Student: The target is the PH domain-like protein from Candida tenuis: MLFEKEKNPPYTTKGVGELKLLKNSETGKSRILVRADGGLRVLLNSGIQGNFQYETISDGLVRFPVINSDQKLDTFVIKVKTKDDGEQLVAKLNELKN

The starting minibinder is: SNFNPASRRVYVMPLKDIMRAAKKGDIDGLKKIASIMSSDDPEEAIAKIAKILKEKGLYKYLDLLEKLEQAIKEDLANQ

Predicted complex (target, then binder):
């Protein structure tokens, strides 16, 4: 059974990691992958979906919505180093979502 | 096209963590988040947190940002 907020949330998905955007050339579907500490932990692994709006919150902060295993919307914040990096990431996400 | 998929170092966190810290009045937690949002400019970091709270309709917690700003200024004054 899942214990939500009050005791000990079973998972955290936060931290610093390396981001990759991966495209399956046969299906055309893309996903985002962020792995921490040389790949020992997955911080984010989600499909890039055409029904989502990818956008910045502010300079260097990208909003990334996902549907979690409970069929609920979870939104992640992705902090990148520069404003230009954030704009490039958003542009690529919106390109890959179709 | 020419987007290089070379690794980029990023920080990822659930948006809910920011909202939870604000709802609890967790100034120390908000300070940690602020340092991640901008290590060089505390006012910028606070503005980013404020924008998230406004977008989530959490306007009653914006007064915490004055306390956050004061706490950050006190830490800087002790350096």
């Amino acid at each position: 059974m899942l214990f939500e907020k009050e005791k000990n949330p079973p998972y955290t998905t936060k931290g610093v990691g390396e981001l990759k955007l991966l495209k399956n050339s046969e299906t055309g579907k893309s996903r985002i992958l962020v792995r921490a500490d040389g790949g020992l932990r997955v911080l984010l692994n989600s499909g890039i979906q055409g029904n989502f709006q990818y956008e910045t919150i502010s300079d260097g902060l990208v909003r990334f919505p996902v549907i979690n295993s409970d069929q609920k919307l979870d939104t992640f914040v992705i902090k990148v180093k520069t404003k230009d990096d954030g704009e490039q990431l958003v542009a690529k996400l919106n390109e890959l979502k179709n | 096209s020419n987007f290089n998929p070379a690794s980029r170092r990023v920080y990822v966190m659930p948006l809910k963590d920011i909202m939870r810290a604000a709802k609890k009045g967790d100034i120390d937690g908000l300070k940690k988040i602020a340092s991640i949002m901008s290590s060089d400019d505390p006012e910028e970091a606070i503005a980013k947190i404020a924008k998230i709270l406004k977008e989530k309709g959490l306007y009653k917690y914006l007064d915490l940002l004055e306390k956050l700003e004061q706490a950050i200024k006190e830490d800087l004054a002790n350096q």

Tutor: Every structure and outcome here is a prediction, and none rests on binding measurements.

Student: What does the change I36E do to the binder?

Tutor: Predicted binding is about level, so the start remains the working design. I36 only grazes the target's K79. Glutamate forms a salt bridge with target K14, but binder K32 now lies near that same positive charge, perhaps offsetting the benefit.

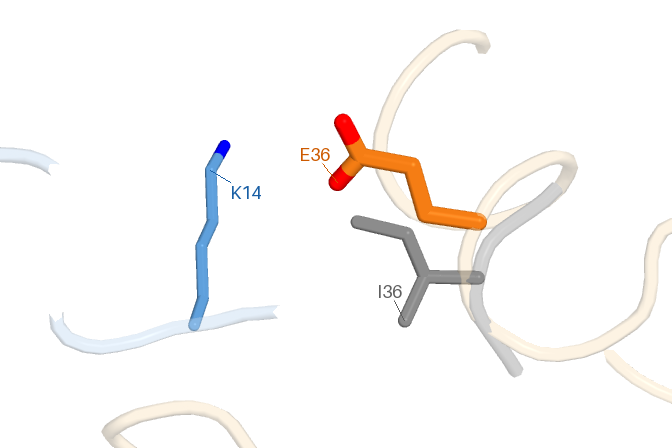
I36E with the old binder overlaid on the new pose, showing the old side chain in gray, the new in orange and target K14 in blue. These views use one predicted model apiece and draw its polar contacts as dashes; the text goes by what most predictions agree on, which may be fewer bonds.

Student: And L15R+K48R+K51E?

Tutor: The calculation strongly disfavors it. R15 keeps its backbone hydrogen bond to target T75 but loses leucine's packing against V77. R48 adds a hydrogen bond to target S58, while E51 gives up lysine's bond to the I57 backbone. This step cannot separate their effects.

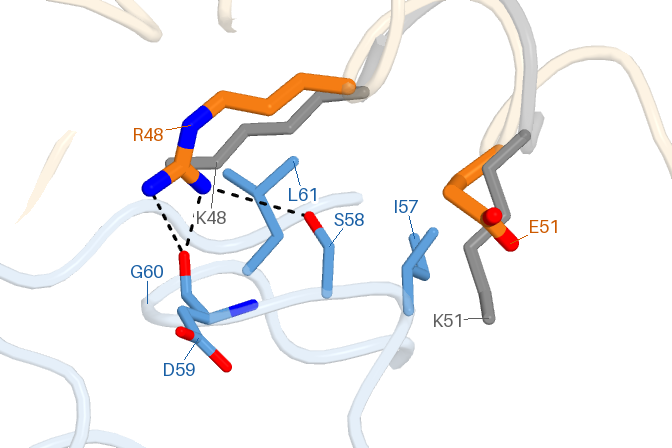
K48R and K51E beside target I57, S58, D59 and L61.

Student: What about L15G?

Tutor: A large predicted loss, with no reliable bound structure. Leucine rests against target T75 and V77. Glycine removes that nonpolar surface and may also loosen the binder's first helix.

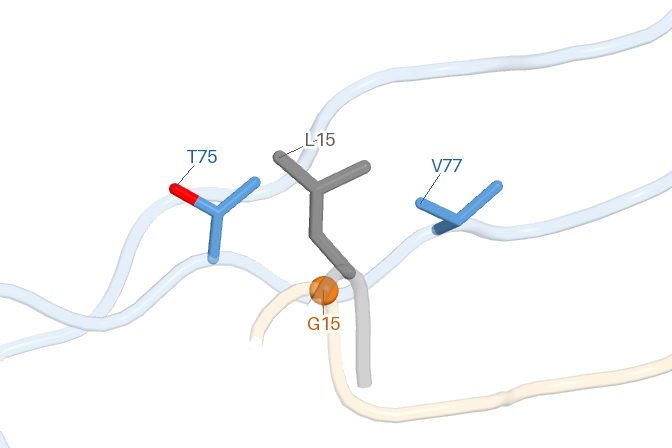
L15G with target T75 and V77.

Student: How does K51E fare alone?

Tutor: The predicted effect is neutral, and it is not kept. The hydrogen bond and packing with target I57 fade to a faint touch, so they seem dispensable. That points to L15R or K48R in the earlier triple change.

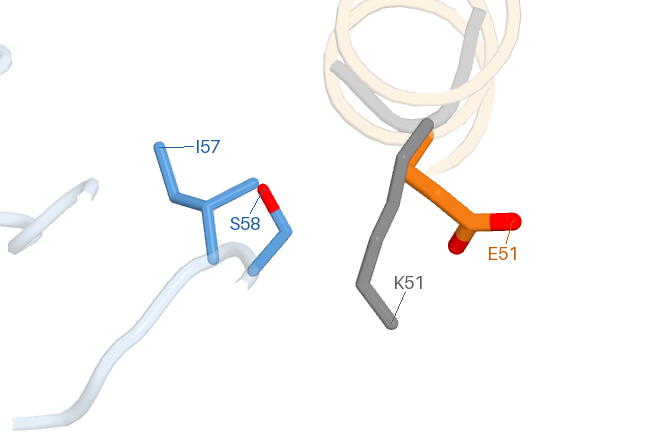
K51E near target I57 and S58.

Student: What happens with Y11D?

Tutor: It is predicted to weaken binding sharply, and the binder cannot be placed with confidence. Y11, on the binder's strand, lies against target G15, V16 and K79 and shares a backbone hydrogen bond with K79. Aspartate probably covers too little of that surface, and it is a poor strand former.

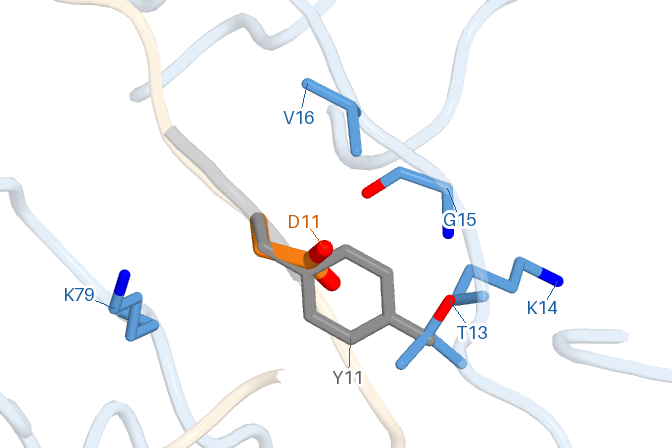
Y11D with target G15, V16 and K79.

Student: And R8V?

Tutor: The predicted effect is strongly negative, leaving the binding mode uncertain. In the loop before the strand, R8 bonds backbone to backbone with target L19, forms a salt bridge with D85 and hydrogen bonds to Q88. Valine can make neither side-chain interaction, and its branching may distort the loop.

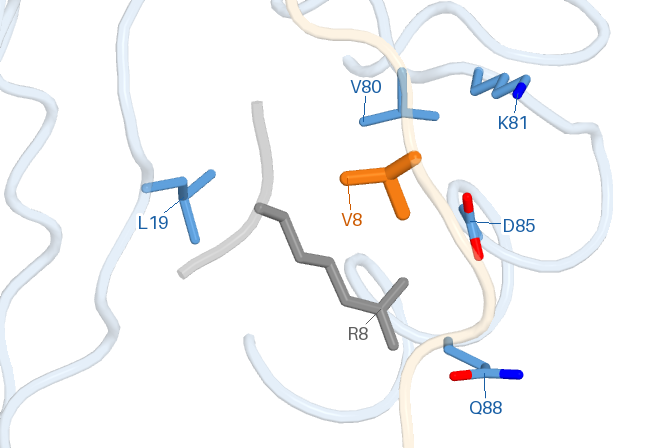
R8V overlaid on the earlier pose, with target L19, D85 and Q88.

Student: What does K51L do?

Tutor: Predicted binding hardly moves, so K51 stays. Leucine merely brushes target I57 and S58, again suggesting that lysine's contacts there contribute little.

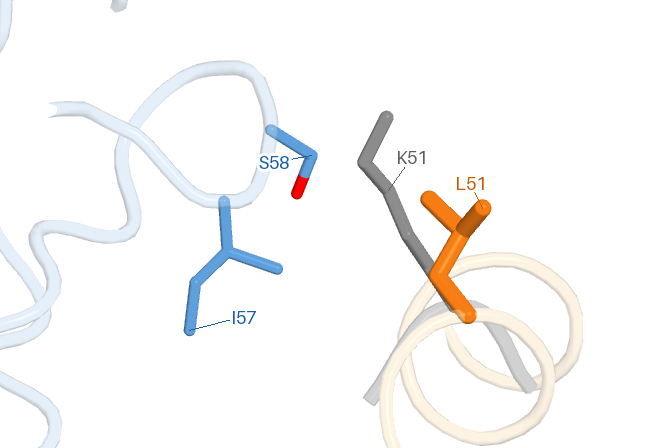
K51L near target I57 and S58.

Student: How about Y11L+V12A+I36H?

Tutor: The set is predicted to diminish binding greatly, and no dependable complex emerges. It replaces the ring at 11 and shrinks V12, which nestles against target V34, L44 and F76. I suspect those strand changes more than the peripheral I36H, but none is isolated.

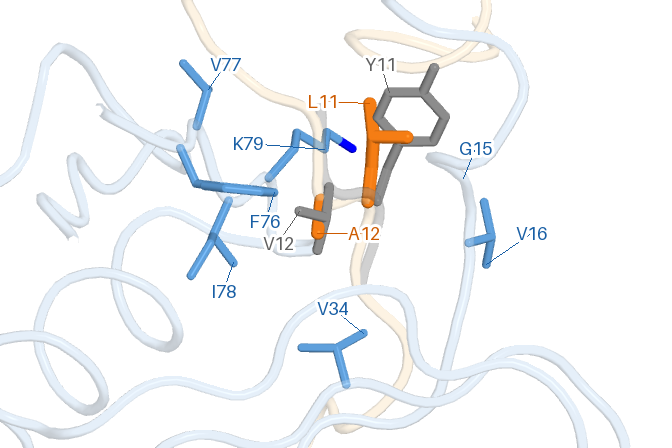
V12A and Y11L with target V16, V34, F76 and K79.

Student: And M13V+P14G+R20V?

Tutor: Another large predicted loss, with the placement unresolved. M13 makes a backbone hydrogen bond with target V77, P14 leans on F76, and R20 has no lasting target contact. Glycine could make the strand's end too flexible, though any of the three may contribute.

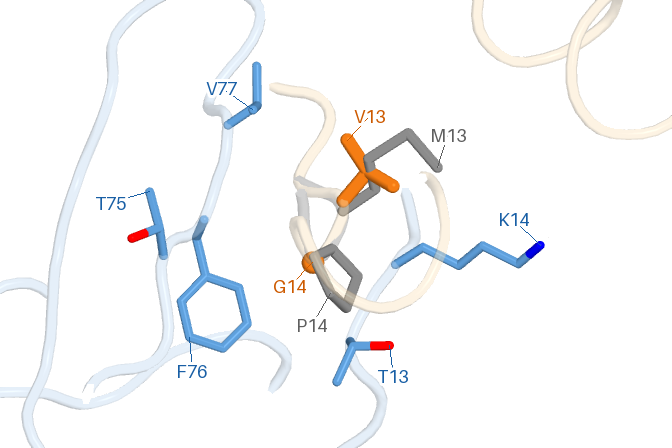
M13V and P14G with target F76 and V77.

Student: What about F3H?

Tutor: The calculation has no real preference, and F3 stays. Phenylalanine lies against target L21 and K92, whereas histidine finds no stable partner. That loop contact appears optional.

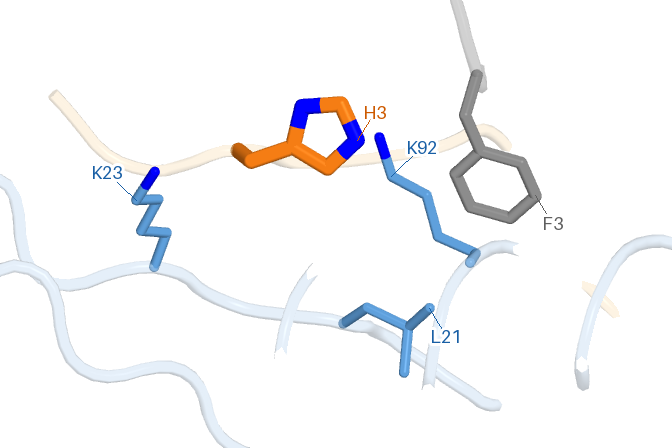
F3H near target L21 and K92, with the old binder overlaid on the new pose.

Student: What does E55S do?

Tutor: It is predicted to boost binding and enters the working design. The binder's glutamate, on the third helix, forms a salt bridge with target R63, which serine scarcely reaches. Elsewhere, binder V10 gains packing on target V80, while V12 and K51 lose some. These contacts do not clearly explain the gain.

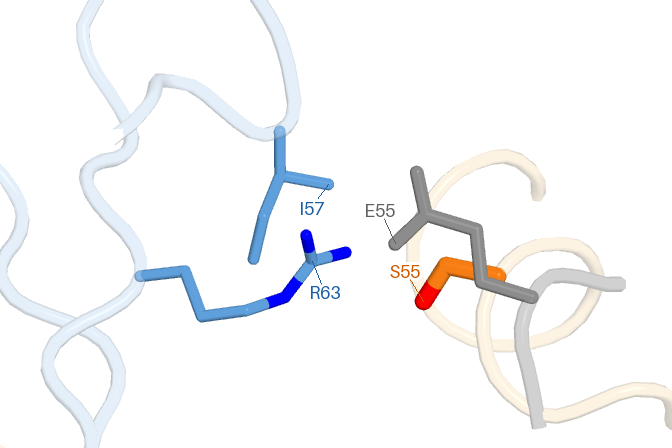
E55S with target I57 and R63.

Student: Next, P14K+M37F+S55R?

Tutor: The calculation favors it, and all three carry forward. Binder K14 keeps proline's contact with target F76, adds packing on T13 and forms a salt bridge with D74. F37 lies against target L61, as methionine does. R55 rests against target R63 despite their like charges. The new bridge is a plausible help, but the credit belongs to the set.

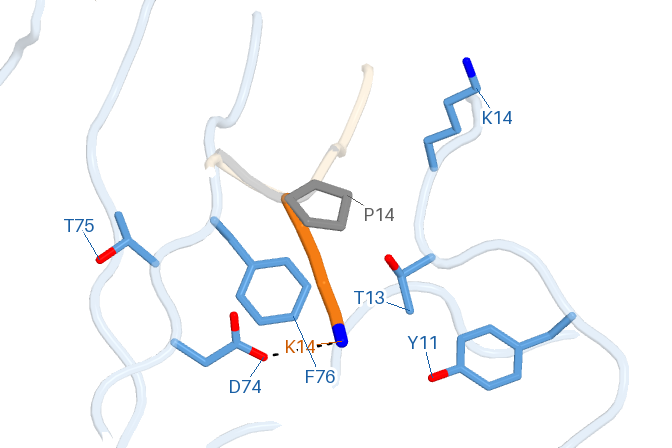
P14K with target T13, D74 and F76.

Student: And A6V+R9A+I52W?

Tutor: The predicted effect is severely negative, with no trustworthy bound model. A6 has no consistent target contact, R9 forms a salt bridge with target D37, and I52 sits against target I57. Removing the bridge or crowding I57 with tryptophan could each be responsible.

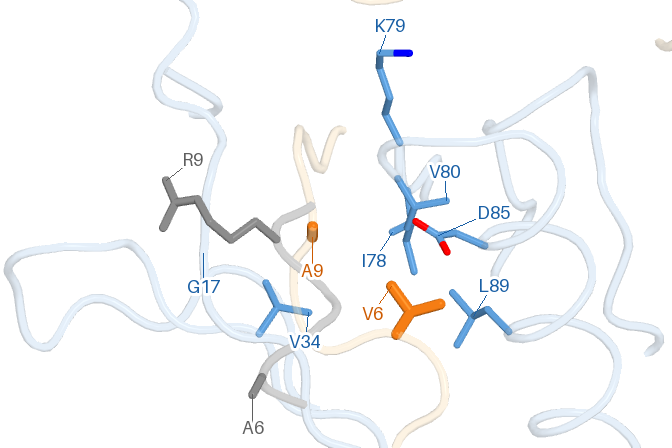
R9A and A6V with target G17, K79, V80 and D85.

Student: What about I52Q?

Tutor: It is predicted to weaken binding greatly, and the binder has no clear placement. Isoleucine gives target I57 a compact nonpolar partner. Polar glutamine probably suits that patch poorly and may disturb the binder's own helix packing.

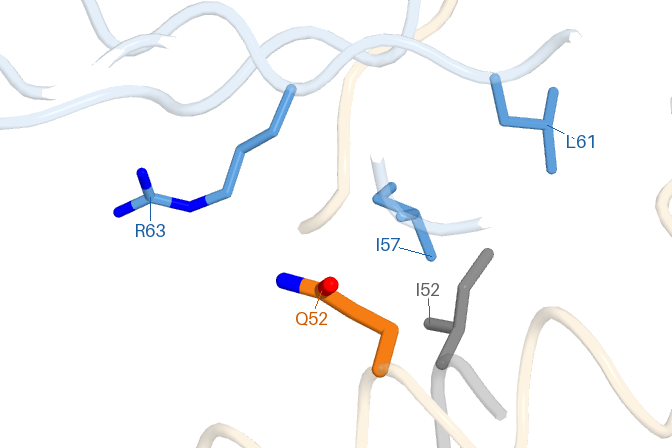
I52Q with target I57, L61 and R63.

Student: And V12Q?

Tutor: The calculation heavily disfavors it and settles on no reliable complex. Valine favors strands and fits against target V34 and F76. Glutamine would likely push a longer, polar side chain into that hydrophobic spot.

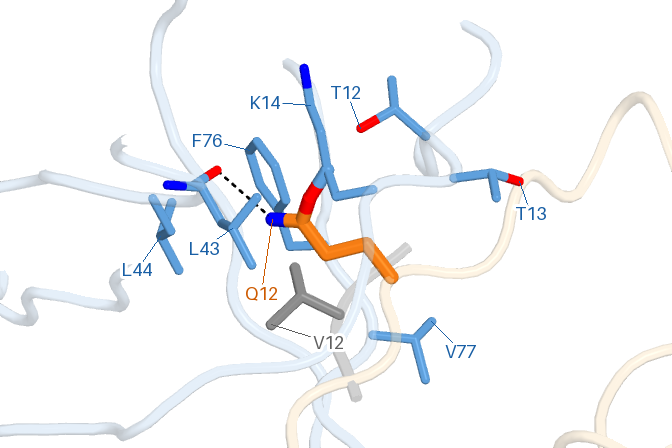
V12Q with target L43, L44 and F76.

Student: What happens on reversing an earlier change with F37M?

Tutor: A predicted loss, so F37 stays. Both residues contact target L61, but the rigid ring may fill the space better. With methionine, binder R8 also loses its bridge to target D85. This suggests phenylalanine contributes to the earlier triple gain.

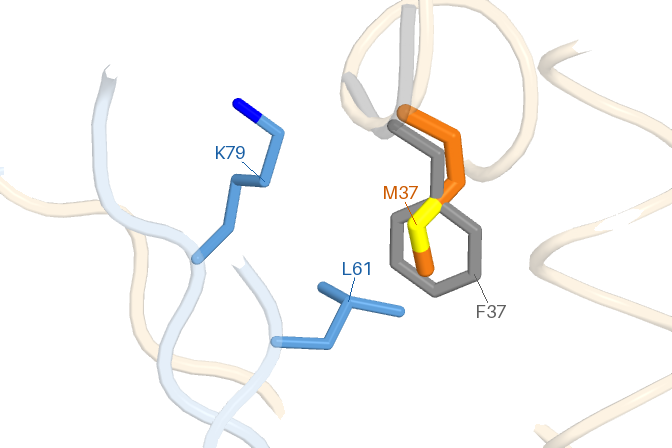
F37M with target L61 and K79.

Student: How does R55F fare?

Tutor: It is predicted to diminish binding, and R55 remains. Arginine lies along target R63, whereas phenylalanine holds no lasting contact. An aromatic ring may be poorly suited to this charged edge.

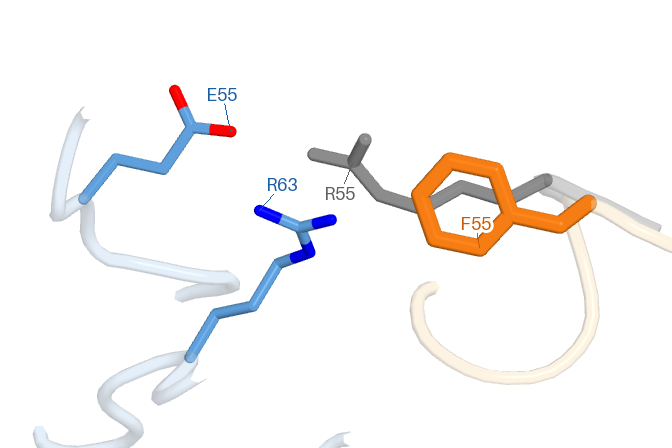
R55F with target E55 and R63.

Student: And R9N?

Tutor: There is essentially no predicted change, so it is not adopted. The salt bridge to target D37 gives way to a backbone hydrogen bond with G17, and binder S7 takes over from R8 in bonding to L19. R8 also loses target D85 and Q88, so lost polar contacts may not fully explain R8V.

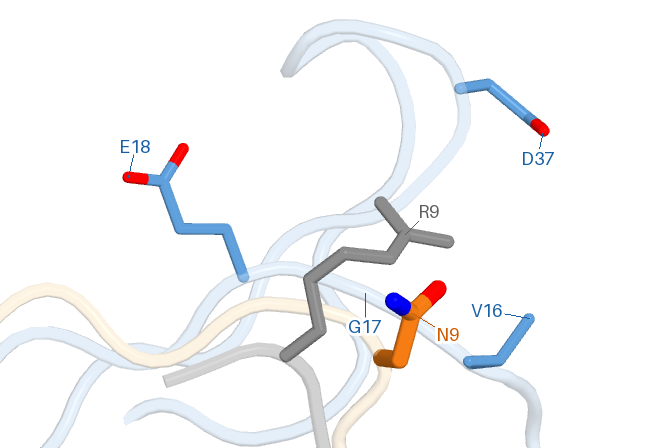
R9N with target G17 and D37.

Student: What does M13F do?

Tutor: It is predicted to strengthen binding and joins the working design. The backbone bond to target V77 persists, and the ring adds packing against T12 and T13, a likely source of the gain. Binder S1 also picks up hydrogen bonds to target K92 and E95, while R8 lets go of D85 and Q88.

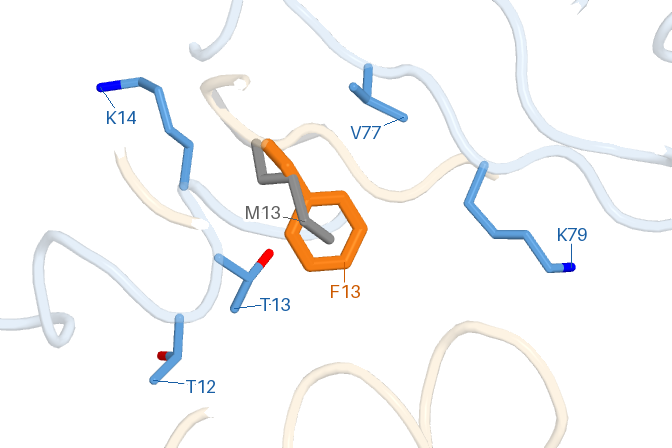
M13F with target T12, T13 and V77.

Student: Which design comes out best overall?

Tutor: This one, with M13F+P14K+M37F+E55R relative to the start. It shows a large predicted gain and a confidently modelled interface: SNFNPASRRVYVFKLKDIMRAAKKGDIDGLKKIASIFSSDDPEEAIAKIAKILKRKGLYKYLDLLEKLEQAIKEDLANQ

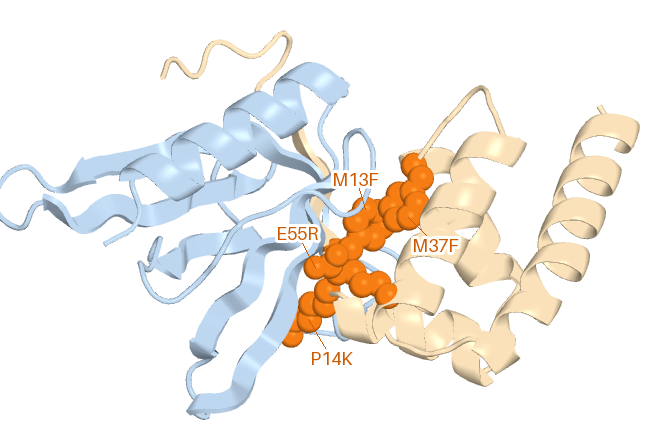
The final complex, with the target pale blue, the binder pale orange and side chains that differ from the start as orange spheres.

Student: So what does this target want from a binder?

Tutor: The predictions favor a binder strand that pairs its backbone with the target's K14 to G17 on one side and V77 and K79 on the other. Along it, they favor valine at 12 against target V34 and F76, and aromatic rings at 11 and 13. V10 also packs extensively, though it is never varied. Lysine at 14 reaches target D74, but is only assessed alongside other changes.

On the helices, the calculation prefers hydrophobic partners: L15 for target T75 and V77, F37 for L61, and I52 for I57. Arginine at 55 bridges to the target's own E55 in the final model. Binder positions 3, 9, 36 and 51 tolerate the single changes tried.

The predictions argue against glycine at 15, aspartate at 11, glutamine at 12 or 52, valine at 8 and phenylalanine at 55. Overall, they favor preserving strand pairing and nonpolar packing, while a salt bridge alone is no guarantee of a gain.